# Refining an antibody against a SUKH-3 domain-containing protein

The starting design is an antibody Fv modelled against a SUKH-3 domain-containing protein from Eubacteriales, which it meets mainly through its heavy-chain loops. All structures and outcomes here are computed predictions, plausible but untested by experiment.

Target sequence: MHINELSRHTKDILIKNGWYEGRKYDITFWKLELEEEGYKLNEYAKEILEELGNIYVWEQNVGTYVGATFDFNPYNSASGEYDRLEEFELASRDKIFPIGALQDYIVYAGESKKIYLGDWDGLYLIGNSVEEYLENVFKRGFEPVKILLNR

Starting design: VH: EVQLVESGGGLVQPGGSLRLSCAASGFLFLVRAIHWVRQAPGKGLEWVAYILPFFDETSYADSVKGRFTISADTSKNTAYLQMNSLRAEDTAVYYCARDTKSGQFYGGGRVFGGFDYWGQGTLVTVSS VL: DIQMTQSPSSLSASVGDRVTITCRASQSIDSFLAWYQQKPGKAPKLLIYSASRLQSGVPSRFSGSRSGTDFTLTISSLQPEDFATYYCQQLFSTPLTFGQGTKVEIK

Modelled complex:
Amino acid sequence: MHINELSRHTKDILIKNGWYEGRKYDITFWKLELEEEGYKLNEYAKEILEELGNIYVWEQNVGTYVGATFDFNPYNSASGEYDRLEEFELASRDKIFPIGALQDYIVYAGESKKIYLGDWDGLYLIGNSVEEYLENVFKRGFEPVKILLNR
Amino acid sequence: EVQLVESGGGLVQPGGSLRLSCAASGFLFLVRAIHWVRQAPGKGLEWVAYILPFFDETSYADSVKGRFTISADTSKNTAYLQMNSLRAEDTAVYYCARDTKSGQFYGGGRVFGGFDYWGQGTLVTVSS
Amino acid sequence: DIQMTQSPSSLSASVGDRVTITCRASQSIDSFLAWYQQKPGKAPKLLIYSASRLQSGVPSRFSGSRSGTDFTLTISSLQPEDFATYYCQQLFSTPLTFGQGTKVEIK
């Protein structure tokens, strides 16, 4: 994971909200609780959460997501939401684990390193890496790619 | 199967002490809040205290602060309620209960989901 | 502390009736509210959590709703086994206060 390769704007926002090089957030409670619900932590999600876990960002007038709020707190976003996972994994053909929220969406990281948004109506691809996800949040007019659910 | 079993109730004089136990099984005790709720004979439910074992985090109702202490032994999957300086108004059936969702924060404070599993209750009688 | 005002304190109804029980919070609690059923000599049983979500195994005749700080438990068609006392509980801020209870009697 290469946070130092992000645009200066994106990197400065992460630093402002608590990121620093070598950061390692203790994710033990989240792992234990979410795995009890049935989620399975993958290595990519673990890497993301140890570096970015519990970072919360609010930025006014940023990209497509005006007044953007996003975070890396998968417990707040996805605890109690396990029942949707099978449908999303089937549709994406990926094994996914929650890594936080973007506004009202749950954000998932796949074993493939793809980043998804999920809500009650659908699943969307928003990046082929966490770095791409973070840049896409700030792009004006960016639209995530809808993944058709098998309903 | 999720189970909670209270024990340690009995008859005690005012000013006395008693320790209740709540033995838990069938779930990961470390990450779930355990609550004590009491019910005086013929009365409604009163929340008493909780513990979230992972953080050793506790809170108490004002009516018991300074007299009751909740604790947990994660090696035994057991929560305890140490009750000191007991009063007649502490007479009740004491239930332990598991929170459905006990790690969420909202607006800077911990919020709770509701109590999906309860023990059978243990009677505490404080009487001269 | 957040006060939960539950009403009515008791009611009698016939099998098949629609029954409504209300709770009002003394301040905003968002949707952090649960409803419980308690039969004599038994521990309470969770019916509704998050104001409106039905607990697993609870019959669909039970429902919950929220309007601001007013919360409603509805039994759409009362059954003989619904004789019990019902409690609301706020779960937003400790102490996690209960309403006073509503005793439902079946005629």

Residues are numbered sequentially along each chain, not by an antibody scheme. Heavy-chain Leu28 and Val31 in CDR-H1, with Phe54 and Phe55 in CDR-H2, cover a helical target patch formed by Thr28, Phe29, Leu32, Glu33 and Glu36. Heavy-chain residues 101 to 103, in CDR-H3, hydrogen-bond to target Tyr75 and Ser79. Salt bridges join heavy-chain Arg32 to target Glu36 and light-chain Arg53 to target Glu81. This is the first working design, the reference from which variants are made and against which they are judged.

## 1. Heavy-chain L30T/K101N

With L30T/K101N, predicted affinity is far lower. In the working design, heavy-chain Leu30 only grazes target Leu32, while Lys101 lies against target Ser79 and hydrogen-bonds to its backbone. The shorter asparagine may not reach that far, but the variant has no reliable pose in which to check.

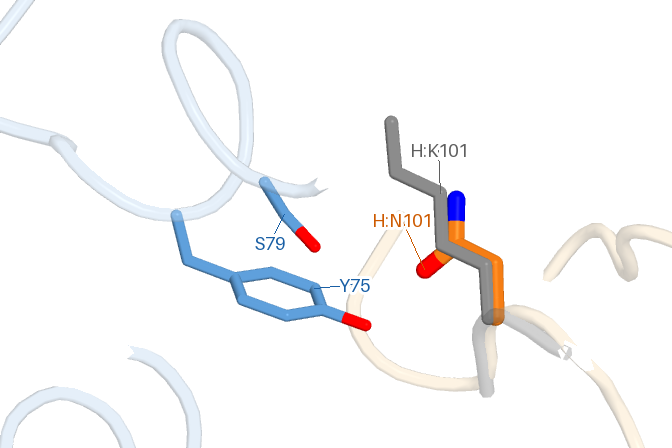
Heavy-chain K101N overlaid on the earlier pose near target Tyr75 and Ser79, with the old side chain gray, the new orange and the target blue. These views use one predicted model apiece and draw its polar contacts as dashes; the text follows the consensus of the predictions, so the two can differ.

## 2. Heavy-chain F27R/F54H

F27R/F54H lowers predicted affinity sharply and leaves the antibody's placement uncertain. Heavy-chain Phe27 has little contact with target Glu36, whereas Phe54 rests on target Thr28 and Phe29. A smaller, more polar histidine may cover that surface poorly, outweighing any attraction between the new arginine and the glutamate.

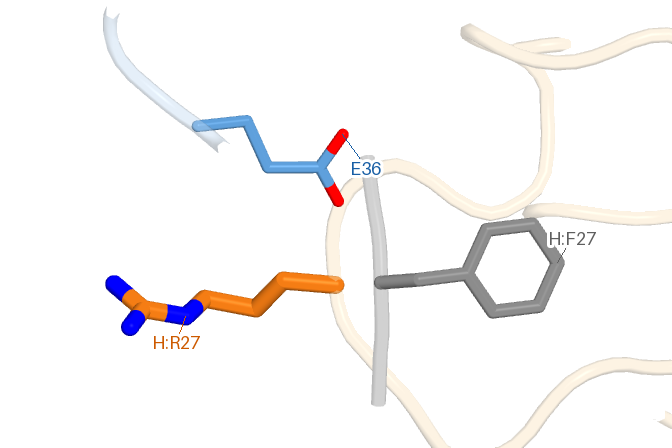
Heavy-chain F27R overlaid on the earlier pose beside target Glu36.

## 3. Heavy-chain R32G/F54L

Predicted affinity is much lower for R32G/F54L, and no dependable complex emerges. Glycine removes the side chain that pairs with target Glu36, while leucine replaces the aromatic ring against target Thr28 and Phe29. Either loss could be responsible.

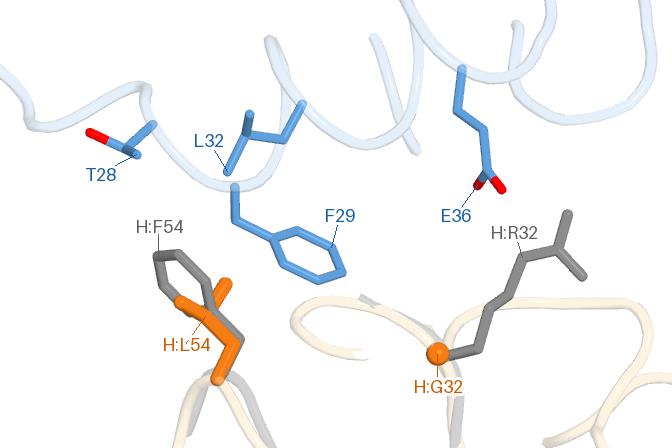
Heavy-chain R32G/F54L overlaid on the earlier pose with target Thr28, Phe29, Leu32 and Glu36.

## 4. Heavy-chain S102V/Y106H

S102V/Y106H gives higher predicted affinity and becomes the working design. Heavy-chain Val102 keeps serine's hydrogen bond to target Tyr75, which uses the antibody's backbone. His106 packs against target Tyr56, where the tyrosine had no consistent contact.

The unchanged heavy-chain Lys101 also gains packing against target Tyr75 and Asn76, plus a hydrogen bond to the latter's backbone. The pair may therefore seat CDR-H3 better as a whole.

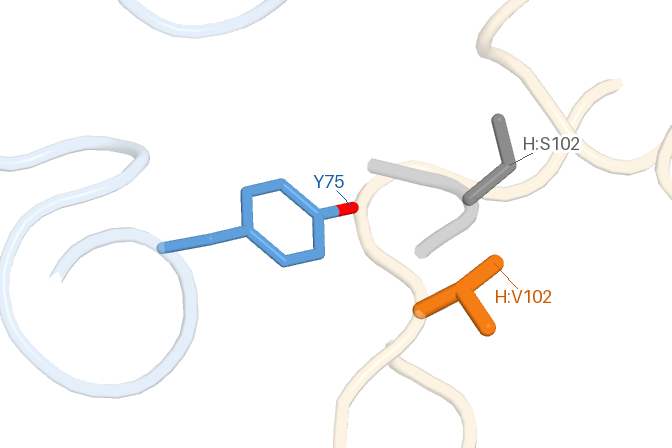
Heavy-chain S102V beside target Tyr75.

## 5. Heavy-chain F27Y/G103I

Predicted affinity is higher with F27Y/G103I, and both substitutions are carried forward. Heavy-chain Tyr27, like phenylalanine, only brushes target Glu36. Gly103 by now scarcely meets target Tyr75 and Asn76, and isoleucine supplies a side chain that packs against Asn76.

Elsewhere, the heavy-chain Leu28 backbone gains a hydrogen bond to target Glu36, and heavy-chain Lys101 gains one to the target Tyr75 backbone, although heavy-chain Val31 loses its packing with target Leu32. The benefit may come from either loop.

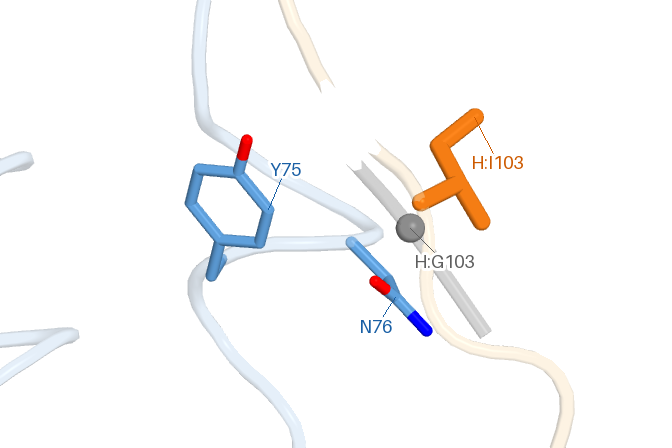
Heavy-chain G103I beside target Tyr75 and Asn76.

## 6. Heavy-chain I103A/H106I

I103A/H106I has far lower predicted affinity, with no trustworthy pose. Alanine trims the side chain that meets target Asn76, and isoleucine replaces the ring lying on target Tyr56. Disturbing both supports together may unsettle CDR-H3.

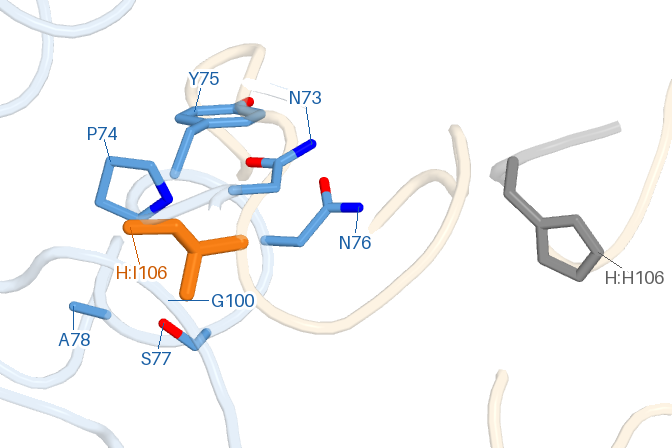
Heavy-chain H106I overlaid on the earlier pose near target Asn73, Tyr75 and Asn76.

## 7. Heavy-chain L28K/V102D

For L28K/V102D, predicted affinity drops steeply, and the new contacts cannot be assigned. In the working design, heavy-chain Leu28 sits against target Leu32 and Glu36, and the Val102 backbone bonds to target Tyr75. Both substitutions put a charge in place of a hydrophobic group, which may be costly if the interface shields it from water.

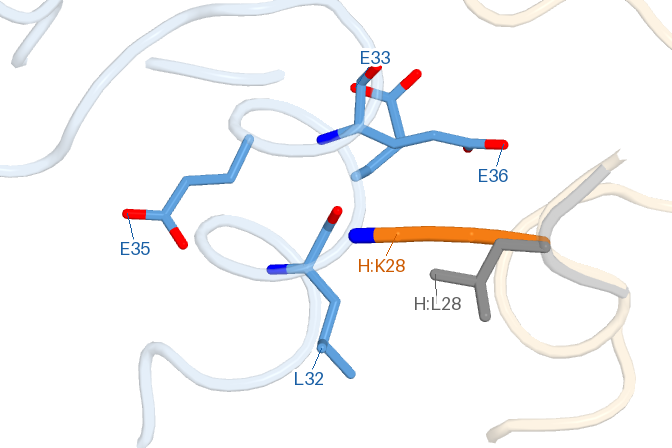
Heavy-chain L28K overlaid on the earlier pose near target Leu32, Glu33, Glu35 and Glu36.

## 8. Heavy-chain L28Y/F55D

L28Y/F55D brings much lower predicted affinity and no well-defined placement. Tyrosine may be too bulky for leucine's spot against target Leu32 and Glu36. Aspartate, small and charged, is probably a poor replacement for the ring that packs against target Phe29.

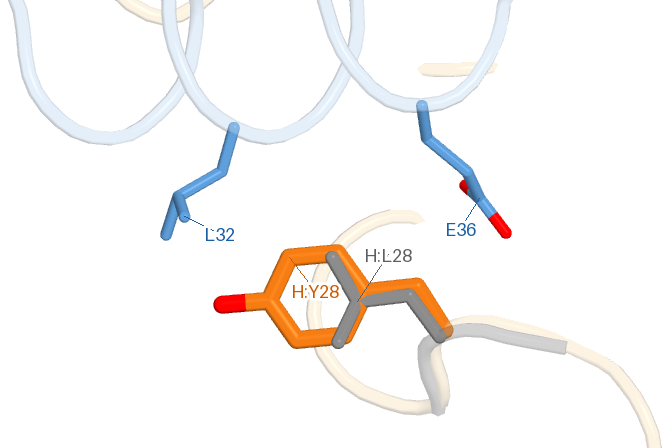
Heavy-chain L28Y overlaid on the earlier pose beside target Leu32 and Glu36.

## 9. Heavy-chain F54Q/F55L

Predicted affinity is far lower after F54Q/F55L. In the working design, heavy-chain Phe54 covers target Thr28, Phe29 and Leu32, and its neighbour Phe55 also meets target Phe29. The variant lacks both rings and cannot be placed reliably, suggesting that this patch prefers broad, nonpolar partners.

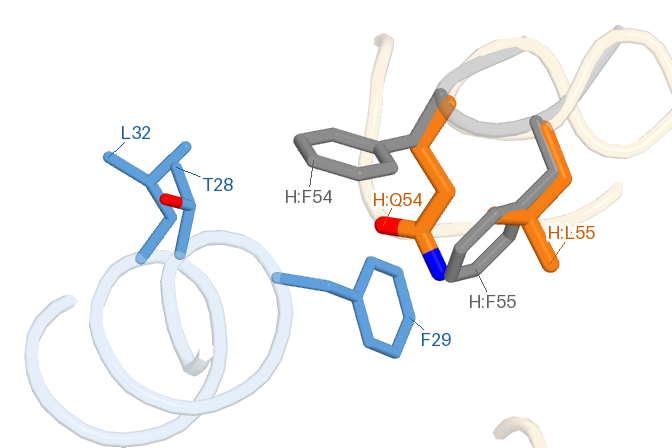
Heavy-chain F54Q/F55L overlaid on the earlier pose with target Thr28, Phe29 and Leu32.

## 10. Heavy-chain R32K/L52M

R32K/L52M raises predicted affinity and is adopted as the working design. Heavy-chain Arg32 has by now lost its original salt bridge and only skims target Glu33 and Glu36; lysine forms a salt bridge with Glu33. Heavy-chain Met52 packs against target Phe29, which leucine hardly reached. Both substitutions preserve chemical character while changing shape, which may improve the fit.

Heavy-chain Val31 also regains target Leu32, and heavy-chain Gln104 gains hydrogen bonds to target Trp30 and Asn73. In exchange, heavy-chain Leu28 loses its backbone bond to target Glu36, and Ile103 its packing against target Asn76.

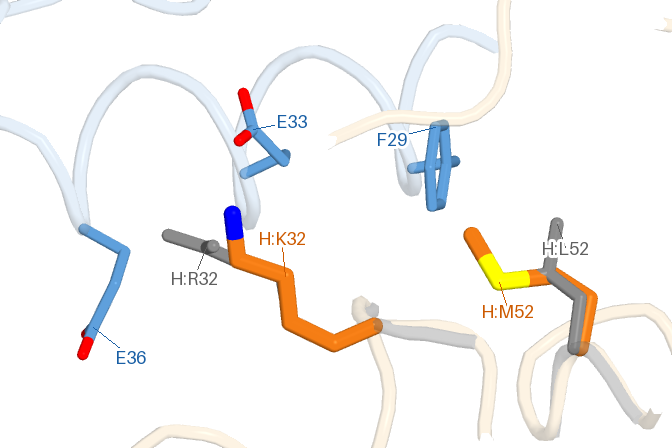
Heavy-chain R32K/L52M with target Phe29, Glu33 and Glu36.

## 11. Heavy-chain F55I/V102R

With F55I/V102R, predicted affinity is much lower and the pose is unresolved. Isoleucine remains hydrophobic but offers target Phe29 no flat ring. Arginine could in principle keep valine's backbone bond to target Tyr75, yet its charge may be hard to accommodate there.

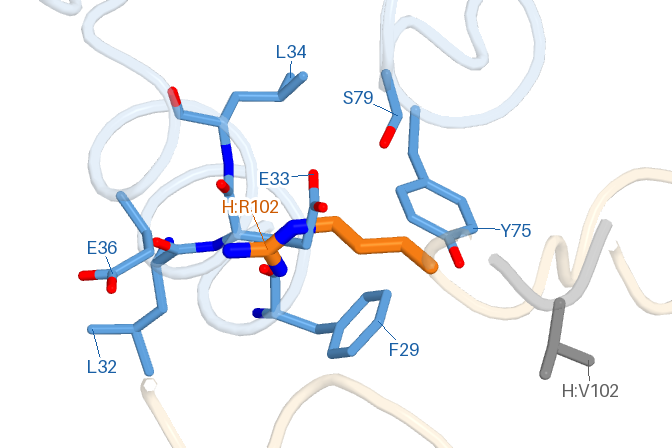
Heavy-chain V102R overlaid on the earlier pose near target Phe29, Glu33, Tyr75 and Ser79.

## 12. Heavy-chain M52L/K101R

M52L/K101R lowers predicted affinity greatly. Returning to leucine leaves only a glancing contact with target Phe29. Heavy-chain Lys101 packs against target Tyr75, Asn76 and Ser79 and bonds to their backbones, whereas arginine hardly engages them.

The antibody shifts, and heavy-chain Gln104 loses its bonds to target Trp30 and Asn73 and its packing against Tyr75. Arginine's broad, flat tip may fit badly where lysine's compact amine sits.

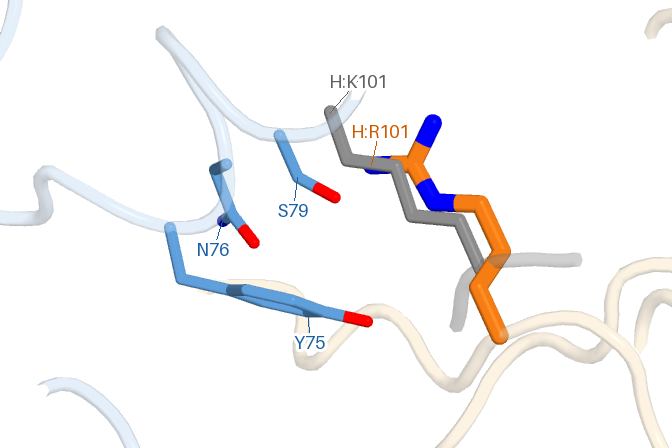
Heavy-chain K101R with target Tyr75, Asn76 and Ser79.

## 13. Heavy-chain K101R/Q104P

Predicted affinity is far lower for K101R/Q104P. Arginine still packs against target Tyr75 and Ser79, but of lysine's hydrogen bonds it keeps only the one to Ser79. Proline retains glutamine's packing against target Tyr75 while losing the bonds to Trp30, Asn73 and Asn76.

Heavy-chain Ile103 regains target Asn76, but His106 leaves target Tyr56. The remaining packing apparently cannot replace the polar network.

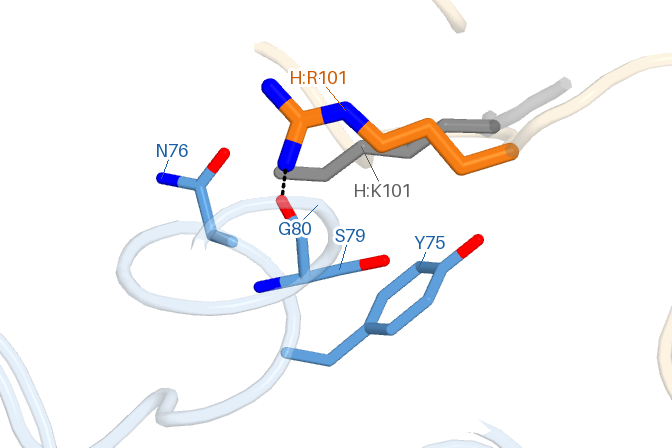
Heavy-chain K101R with target Tyr75, Asn76, Ser79 and Gly80.

## 14. Heavy-chain V31K/Q104L

V31K/Q104L yields much lower predicted affinity and no credible pose. Heavy-chain Val31 nestles among target Phe29, Leu32 and Glu33, where a long, charged lysine may not fit despite the nearby acid. Leucine at heavy-chain 104 lacks the amide that bonds to target Trp30 and Asn73.

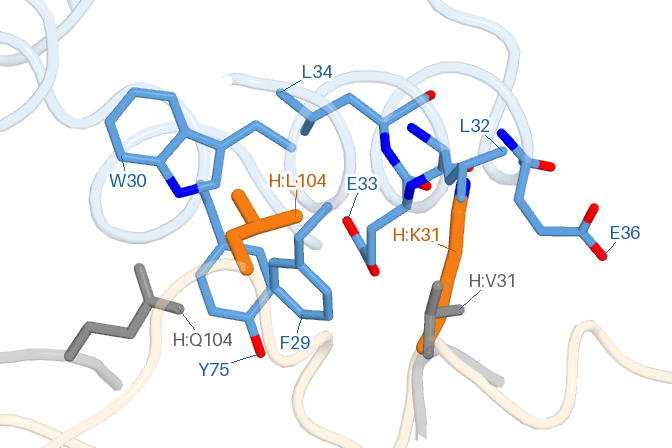
Heavy-chain V31K/Q104L overlaid on the earlier pose near target Phe29, Trp30, Leu32, Glu33 and Tyr75.

## 15. Heavy-chain Q104P/H106F

Q104P/H106F sends predicted affinity far lower. Proline holds none of glutamine's contacts, while phenylalanine packs against target Tyr56 as histidine does. Heavy-chain Lys101 loses its bond to target Tyr75 and its packing against Asn76, though heavy-chain Leu28 recovers its backbone bond to target Glu36. The contacts point toward proline as the problem, but it is not tested alone.

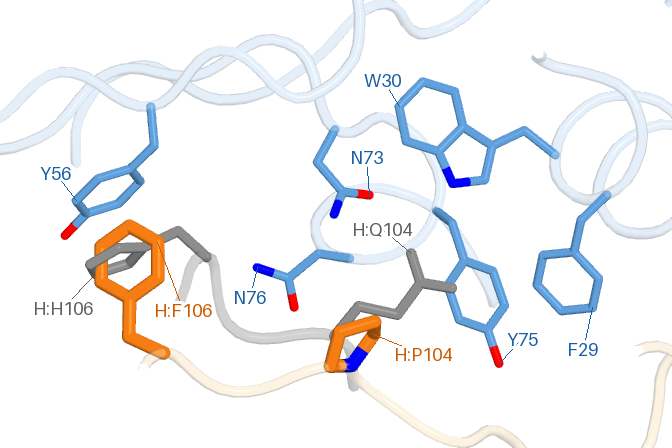
Heavy-chain Q104P/H106F near target Trp30, Tyr56, Asn73, Tyr75 and Asn76.

## 16. Heavy-chain V102Y/H106I

Predicted affinity is lower with V102Y/H106I. The substituted positions do not explain this, since they keep the backbone bond to target Tyr75 and the packing against Tyr56. The cost may be indirect: heavy-chain Phe54 loses target Leu32, and Lys101 loses its bond to target Tyr75 and its packing against Ser79. Heavy-chain Leu28 regains its backbone bond to target Glu36, evidently without compensating.

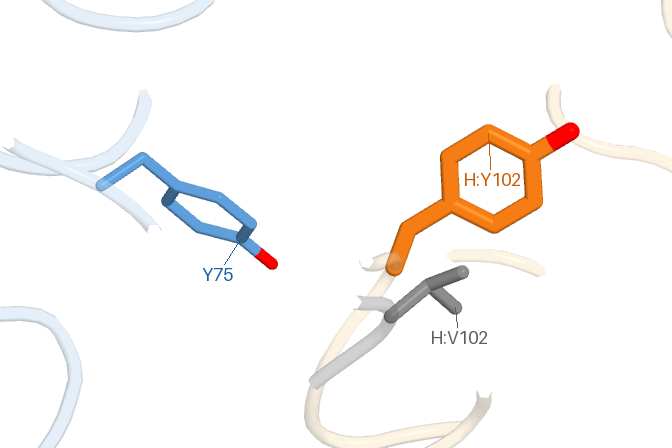
Heavy-chain V102Y beside target Tyr75.

## 17. Heavy-chain Q104D/H106E

Q104D/H106E leaves predicted affinity much lower. Aspartate keeps only glutamine's backbone bond to target Asn76, and glutamate scarcely reaches target Tyr56, where histidine packs. The pose moves, and heavy-chain Val31 loses target Leu32. Acidic side chains probably suit neither site, lacking glutamine's hydrogen-bond donor and histidine's ring.

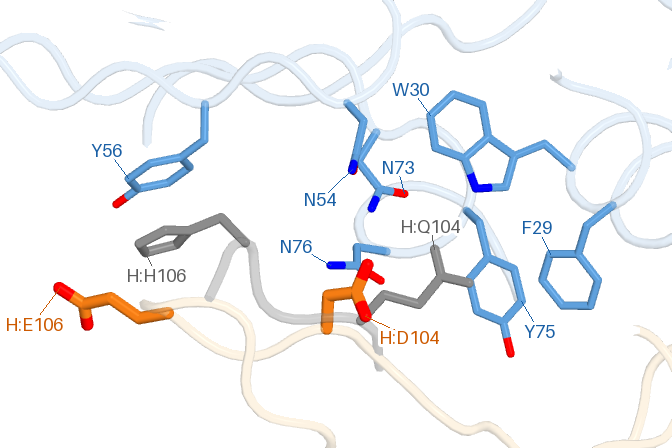
Heavy-chain Q104D/H106E near target Trp30, Tyr56, Asn73, Tyr75 and Asn76.

## The final design

The best design is variant 10, which carries heavy-chain F27Y/R32K/L52M/S102V/G103I/Y106H. Its predicted affinity is far higher than the starting design's, and its interface is modelled with confidence.

Final sequence: VH: EVQLVESGGGLVQPGGSLRLSCAASGYLFLVKAIHWVRQAPGKGLEWVAYIMPFFDETSYADSVKGRFTISADTSKNTAYLQMNSLRAEDTAVYYCARDTKVIQFHGGGRVFGGFDYWGQGTLVTVSS VL: DIQMTQSPSSLSASVGDRVTITCRASQSIDSFLAWYQQKPGKAPKLLIYSASRLQSGVPSRFSGSRSGTDFTLTISSLQPEDFATYYCQQLFSTPLTFGQGTKVEIK

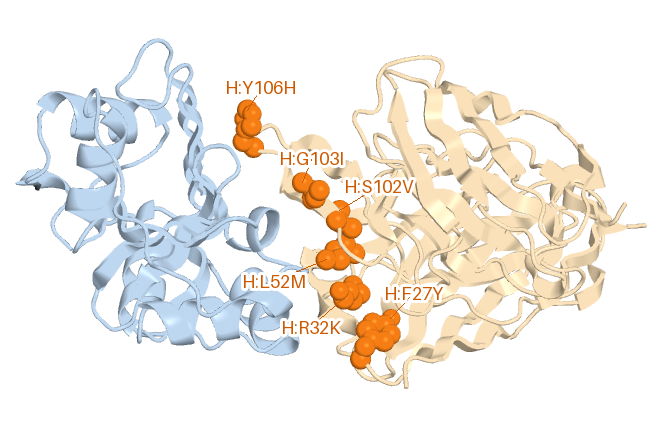
The final complex, with the target pale blue, the antibody pale orange and side chains that differ from the start as orange spheres.

## What this target wants from a binder

Because substitutions come in pairs, preferences at single positions are inferences. Around target Phe29 and Leu32, the predictions favor a hydrophobic cover: aliphatic heavy-chain Leu28 and Val31, flexible Met52, and aromatic Phe54 and Phe55. Positive charges complement it, with heavy-chain Lys32 meeting target Glu33 and the never-varied light-chain Arg53 meeting target Glu81.

In heavy-chain CDR-H3, they favor lysine at 101 for the backbones of target Tyr75, Asn76 and Ser79, and glutamine at 104 for target Trp30 and Asn73. Small, uncharged valine suits position 102, and histidine at 106 reaches target Tyr56.

The predictions argue against removing the CDR-H2 rings, placing charges at heavy-chain 28, 31 or 102, or making 104 and 106 acidic. Every variant that replaces heavy-chain Lys101 or Gln104 has far lower predicted affinity, even when arginine preserves the lysine's charge.